# A nanobody against a bacterial cupin domain

A methionine near the end of the target's last helix lay at the heart of this site, with side chains from the nanobody's CDR1 and CDR3 loops gathered around it. The target was a bacterial Cupin 2 conserved barrel domain-containing protein. All structures and outcomes here were predicted by computer, and none was tested in the lab.

Target sequence: MREQKENMPVAMEQPGFKLLSPGAWGGMVVEYCECTERIDLGPMMEGLPDDKCPCPHWGYMLKGALHLQYADGTEEVIKDGDLYYMPEGHTGWFEPRSAMIIFSPEAEQKVVAEHIAKKMQG

Starting nanobody: EVQLVESGGGLVQPGGSLRLSCTTSTSIRSFSLLGWYRQAPGKQRELVASIGFYGVTEYADSMKGRFTISRDNARNTVFLEMNNLTTEDTAVYYCNAKRNIFKSPIEDYWGQGTQVTVSS

The two are predicted to dock like this:
Amino acid sequence: MREQKENMPVAMEQPGFKLLSPGAWGGMVVEYCECTERIDLGPMMEGLPDDKCPCPHWGYMLKGALHLQYADGTEEVIKDGDLYYMPEGHTGWFEPRSAMIIFSPEAEQKVVAEHIAKKMQG
Amino acid sequence: EVQLVESGGGLVQPGGSLRLSCTTSTSIRSFSLLGWYRQAPGKQRELVASIGFYGVTEYADSMKGRFTISRDNARNTVFLEMNNLTTEDTAVYYCNAKRNIFKSPIEDYWGQGTQVTVSS
Repeated sequence: MREQKENMPVAMEQPGFKLLSPGAWGGMVVEYCECTERIDLGPMMEGLPDDKCPCPHWGYMLKGALHLQYADGTEEVIKDGDLYYMPEGHTGWFEPRSAMIIFSPEAEQKVVAEHIAKKMQG
Repeated sequence: EVQLVESGGGLVQPGGSLRLSCTTSTSIRSFSLLGWYRQAPGKQRELVASIGFYGVTEYADSMKGRFTISRDNARNTVFLEMNNLTTEDTAVYYCNAKRNIFKSPIEDYWGQGTQVTVSS
């Protein structure tokens, strides 16, 4: 199965940030993420273990860069042209004008989605 | 400006059903969380149901199995299907939408409410 970017459902669209997803394929949530401004991941991670994302990600950085900090204090920059594996225990921020393809295990992604929903309820 | 417009409220007999609708003035996909809350006379506003951007739902315990939240992205509408209604379900029902998960404070939008009255 396959999909073109222009045909992907919009999962979320906010000022400066867009997330496209056809859902889960073969147990992996498939996402296309793009931003026009700097996006900080820290606020939505608060309350997770170590205030970091417990969901691992695999994918490809299409444009820009993502700056990561891991629970053990190590840092990484995923930049355009990188294939990547992003283990659990990360937080970070996107540079302006970034885009990436993300594959995430459905069960772990659901944990993060439930956390974000509860955090938004207040 | 974001506006939420509820409809579908009214008078219904015990055991009856209603379907509430909430239409958003902007794309429903711009919201990270959509929900229904209710407020009965003399009580605090309480969560009824919510639905997240990946379809993650939450229901208050007393509503499980009787109420269903769903969304129609093409029509910019969120629904609450209410079945087996009792007089305890009499309240004003409010649509809620939240966004900007990357910023503080989270944007929080409310409709004007729609009255549901369950009486014999």

Residues are numbered sequentially along each chain, without an antibody numbering scheme. The methionine was the target's M120. Nearby, the nanobody's CDR3 reached a hydrophobic patch around target F17, I39 and M44, while CDR2 spanned the strands and the helix. Each step was made on the running best and compared with it.

## Around the target's M120

Step 1, I106V in CDR3, left predicted affinity about where it was. Valine rested against the target's M120 just as isoleucine had, so the extra carbon seemed dispensable. The starting design remained the running best.

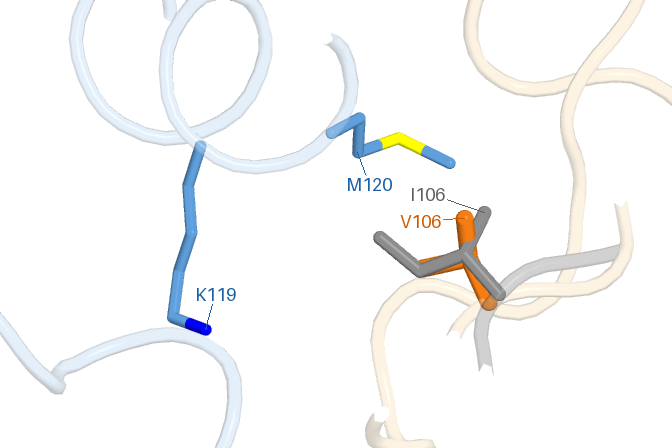
I106V beside target K119 and M120, with the old side chain in gray, the new one in orange and target residues in blue. In every panel, a dashed line is a polar contact in that particular model; the text follows the consensus of the predictions, so the two can differ.

Step 2, S32A in CDR1, strengthened the modelled interaction and became the running best. Alanine kept the contact with target M120 but gave up serine's hydrogen bond to target Q14, which found a partner in the backbone of binder S30. Target Q121 lost its bond to binder E58 and gained one to framework Y37. A small nonpolar side chain may have suited the neighboring methionine better than a hydroxyl did.

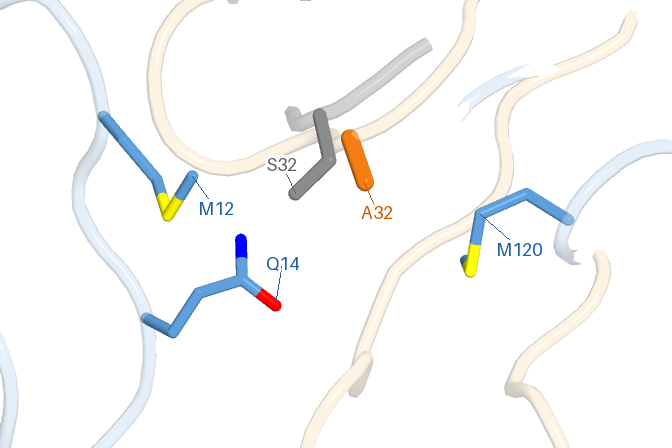
S32A with target M12, Q14 and M120.

## The CDR3 and CDR2 loops

With step 3, S104P in CDR3, predicted affinity fell, and the change was dropped. Neither residue made lasting contact with the target, so the contacts offered no explanation. Proline restricts the backbone and may have altered the loop's shape.

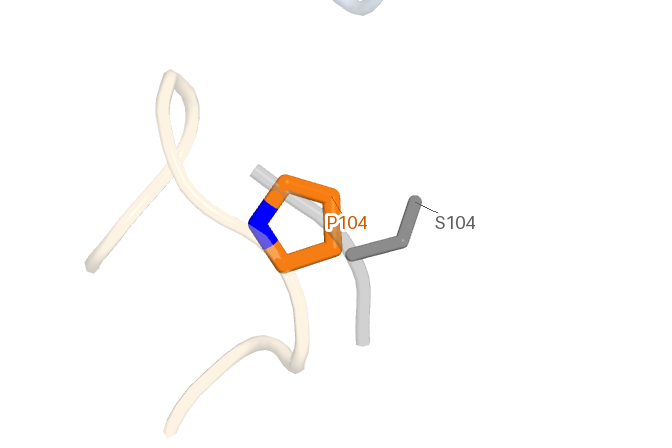
S104P, with no target residue near enough to draw.

Step 4 combined F53Y in CDR2 with R99T and F102Q in CDR3, and the calculation strongly disfavored it. The nanobody could no longer be placed reliably. Before, F53 had lain against target M12 and I116, R99 had only grazed the target, and F102 had met target Q14, F17, I39 and M44. Polar glutamine looked a poor match for that largely oily patch, though the three changes could not be separated. None was kept.

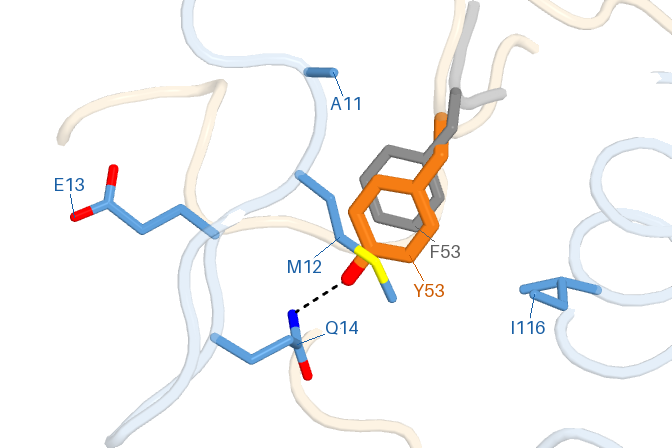
F53Y with target A11, M12, E13, Q14 and I116.

Step 5 brought together F53Y, E58L and I101M, and the modelled interaction got stronger. In CDR2, Y53 lay across target A11, M12 and L19, while L58 settled against A117 and K118 on the target's helix, which glutamate had hardly reached. In CDR3, M101 kept its backbone hydrogen bond to target Q14 and its contacts with M12 and M120, and added F17, M44 and I116. Fuller hydrophobic packing was a plausible cause, although no single change could claim the credit. All three entered the running best.

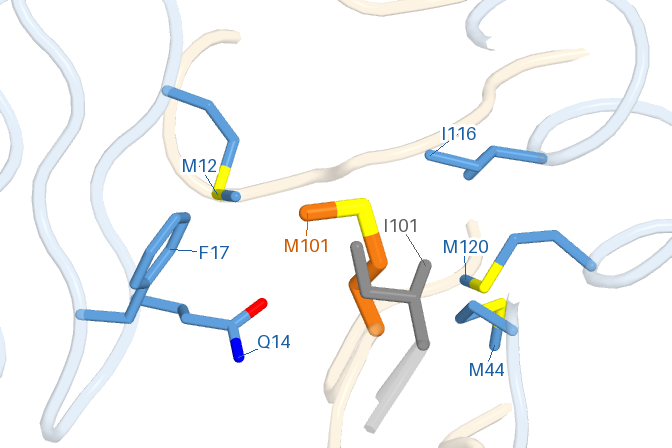
I101M among target M12, Q14, F17, M44, I116 and M120.

In step 6, Y53E, L58V and F102L together lowered predicted affinity sharply and were discarded. With no dependable model of the complex, the new contacts were unknown. The set put a charge where the binder had met target M12 and L19, shortened the side chain facing the helix, and removed the ring from the F17 patch. Any of these could have contributed.

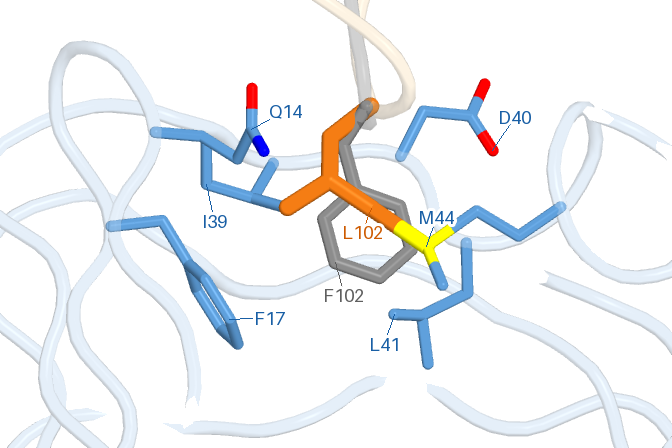
F102L with target Q14, F17, I39, L41 and M44.

Step 7 tried F102Y alone and was heavily disfavored, so phenylalanine stayed. Its ring had nestled among target F17, I39, L41 and M44, whereas the tyrosine variant found no convincing way to bind. The only difference was a hydroxyl, which suggested that the patch had no room for it or no hydrogen-bond partner to offset its burial.

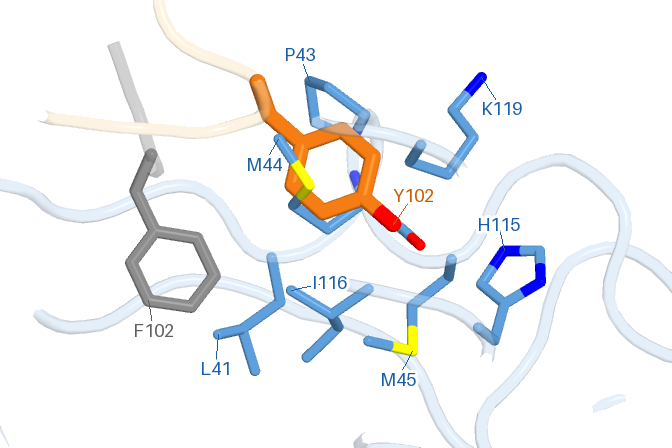
F102Y laid onto the earlier design's pose, near target L41, M44, M45 and I116.

Step 8 returned to S104P, this time with little effect on the modelled interaction. The position again stayed clear of the target, and small contact shifts elsewhere did not explain the difference from step 3. Proline's cost apparently depended on the surrounding sequence, and it was not adopted.

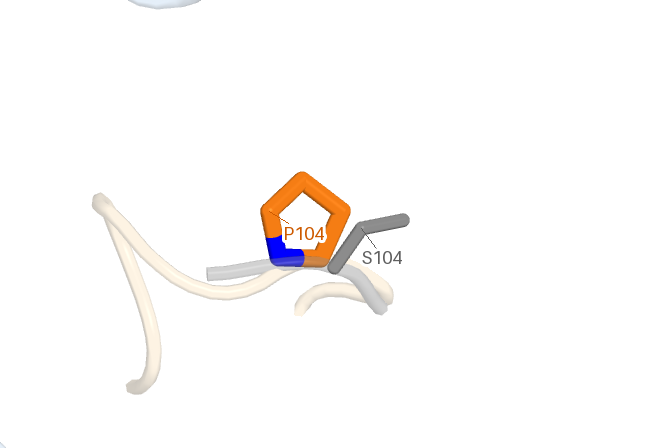
S104P in the newer background, with no target residue within drawing range.

Step 9, I106G, was expected to reduce affinity and was set aside. Glycine lost the contact with target M120. The backbone hydrogen bonds from binder N100 and M101 to target Q14 also disappeared, with one from R99 forming instead. Since valine had been tolerated, the position probably needed some nonpolar bulk, both to cover the methionine and to steady CDR3.

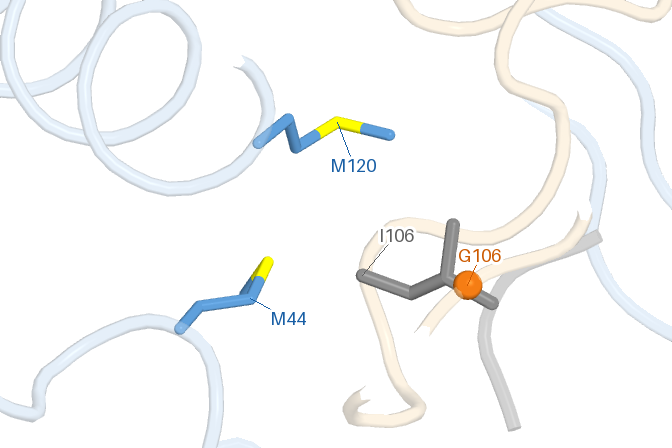
I106G with target M44 and M120.

## Along the helix and across the strands

Step 10, S50L in CDR2, made no real difference to predicted affinity. Leucine leaned on target Q121, which serine had only brushed, and binder Y53 picked up helix contacts. Meanwhile binder M101 lost target F17 and binder F102 lost target M44. The gains and losses may have cancelled, and serine stayed.

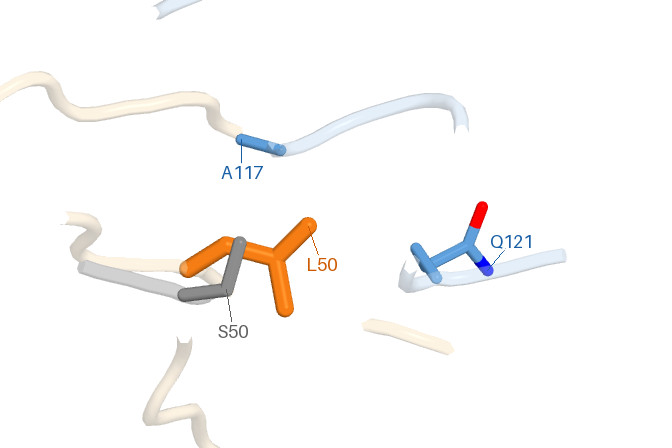
S50L beside target A117 and Q121.

The calculation was similarly indifferent to step 11, Y54F in CDR2. Tyrosine had touched target A11, L19 and S21 and hydrogen-bonded to E31. Phenylalanine gave up that bond but lay against target L19, V29, E31 and Q109. The hydroxyl thus seemed optional as long as a ring covered the strands. The running best kept tyrosine.

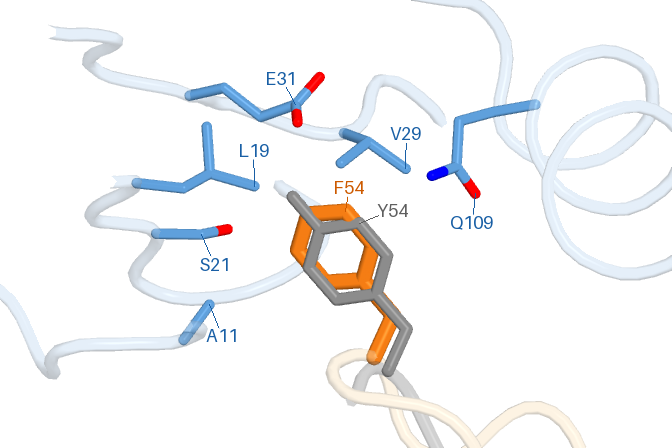
Y54F with target A11, L19, S21, V29, E31 and Q109.

## The hydrophobic patch and its borders

Step 12 made three CDR3 changes, K98V, F102Y and I106L, and the modelled interaction became far weaker. No credible complex emerged. K98 and I106 had both touched target M120, but F102Y had caused a similar collapse on its own, so little could be learned about its companions. All were dropped.

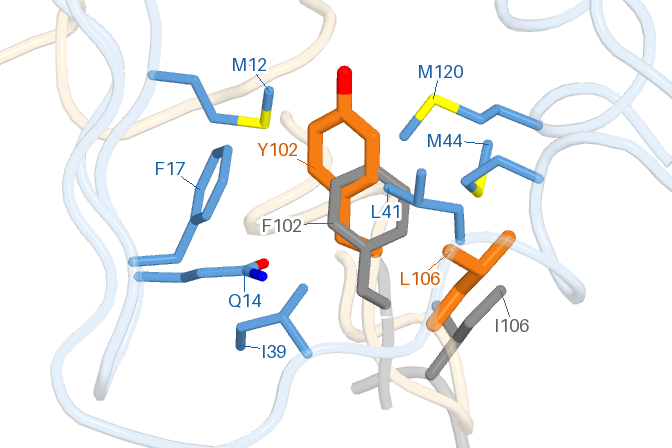
F102Y and I106L with target M12, F17, I39, L41, M44 and M120.

Predicted affinity dropped steeply in step 13, which combined S30T, L58N and M101R. The binding arrangement became uncertain, and the set was rejected. Binder S30 had been at the fringe, L58 on the helix, and M101 among target M12, F17, M44, I116 and M120. Burying a charged arginine there would probably be costly, though polar asparagine at 58 could also have hurt.

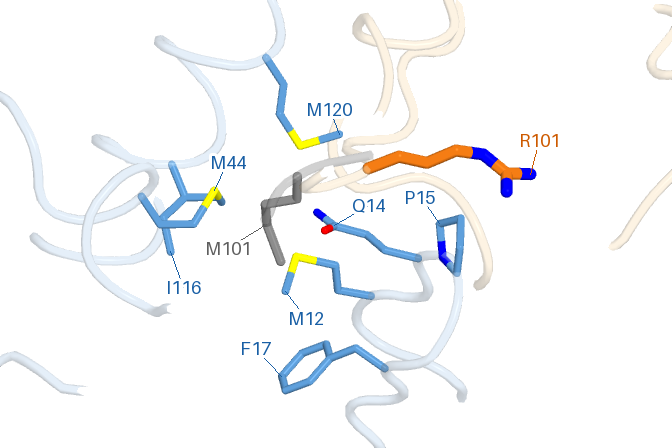
M101R with target M12, Q14, F17, M44, I116 and M120.

Step 14, with L33W, S50K and N100P, was also expected to reduce affinity greatly and went no further. It yielded no trustworthy placement. Tryptophan may have crowded the spot where binder L33 met target A117, M120 and Q121, and lysine added a long, charged chain close by. Proline, which lacks a backbone NH, could have disturbed the hydrogen bond from position 100 to target Q14. These effects were not tested separately.

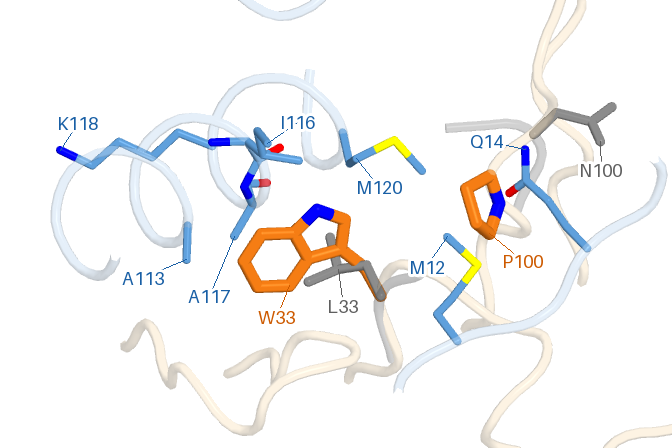
L33W and N100P laid onto the earlier design's pose, with target M12, Q14, I116, A117 and M120.

Step 15, A32W, weakened the modelled interaction severely, and alanine was retained. Tryptophan still touched target M120 and even reached M12, but binder M101 lost target F17 and binder F102 lost target L41. The large ring probably nudged CDR3 out of place, outweighing its own added contact.

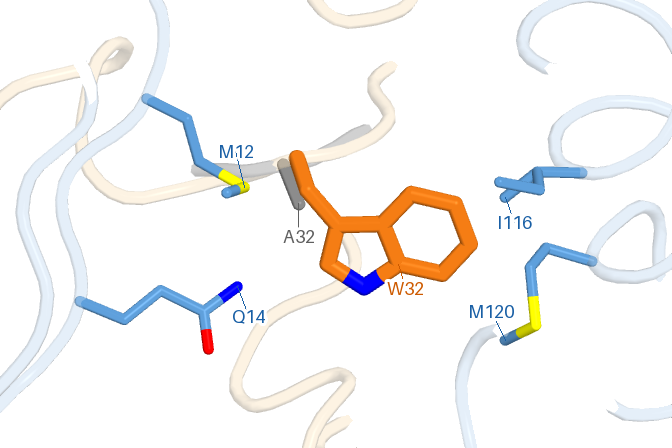
A32W with target M12, Q14, I116 and M120.

Step 16 combined Y53F, G55D and M101I, and predicted affinity held roughly level. F53 exchanged target A11 and L19 for Q14 and I116, I101 kept most of methionine's contacts, and D55 had no stable partner. Undoing two of the step 5 changes at so little cost hinted that L58 mattered, although G55D blurred the comparison. The running best was unchanged.

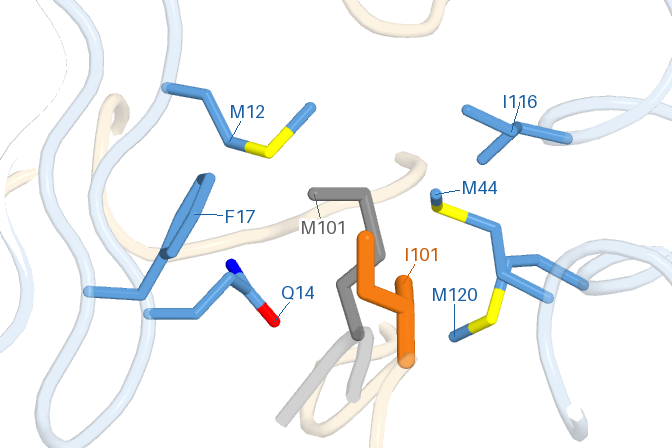
M101I with target M12, Q14, F17, M44, I116 and M120.

## The edge of the target's first strand

Step 17, R29S in CDR1, was favored by the calculation and carried forward. Like arginine, serine touched target V10, hydrogen-bonded to its backbone, and made a backbone-to-backbone bond with target E13. Elsewhere, binder S30 regained its bond to target Q14, and binder Y53 shifted toward target A113 and I116. Those shifts had also appeared in step 10 without benefit, so the contacts did not fully explain the gain. A short side chain may simply have been easier to hold in place.

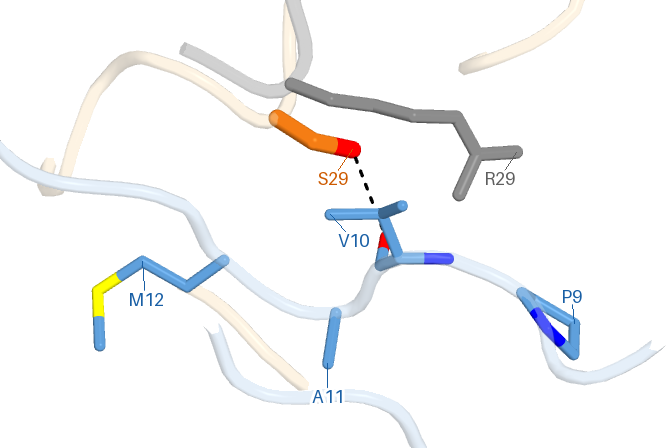
R29S with target P9, V10, A11 and M12.

## What this target wanted

The best design overall carried R29S, S32A, F53Y, E58L and I101M. Its interface was modelled with confidence, and its predicted affinity was far above that of the start.

Final nanobody: EVQLVESGGGLVQPGGSLRLSCTTSTSISSFALLGWYRQAPGKQRELVASIGYYGVTLYADSMKGRFTISRDNARNTVFLEMNNLTTEDTAVYYCNAKRNMFKSPIEDYWGQGTQVTVSS

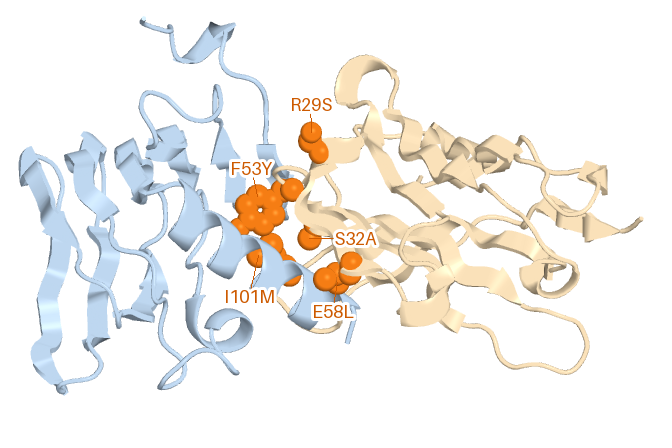
The final complex, with the target in pale blue, the binder in pale orange and side chains that differ from the start as orange spheres.

The predictions favored a hydrophobic center with carefully sized side chains. That meant phenylalanine at binder position 102, against target F17 and I39, and methionine or isoleucine at 101, between target M12, M44 and I116. Around target M120, they preferred alanine at 32 and isoleucine or valine at 106, with L33 and K98 retained alongside. In CDR2, the favored designs had aromatic rings at 53 and 54 and leucine at 58 against the helix.

Polar contacts framed that center. Serine was favored at 29, by the strand edge. Binder backbone groups at 30, 100 and 101 bonded to target Q14, binder Y37 and S50 bonded to target Q121, and binder K103 formed a salt bridge with target E37.

The clearest things to avoid, according to the calculations, were a hydroxyl on the ring at 102, a bulky residue at 32 and glycine at 106. Proline at 104 never helped. Charged or strongly polar replacements at 53, 58, 101 and 102 also looked risky, though they were only tried alongside other changes.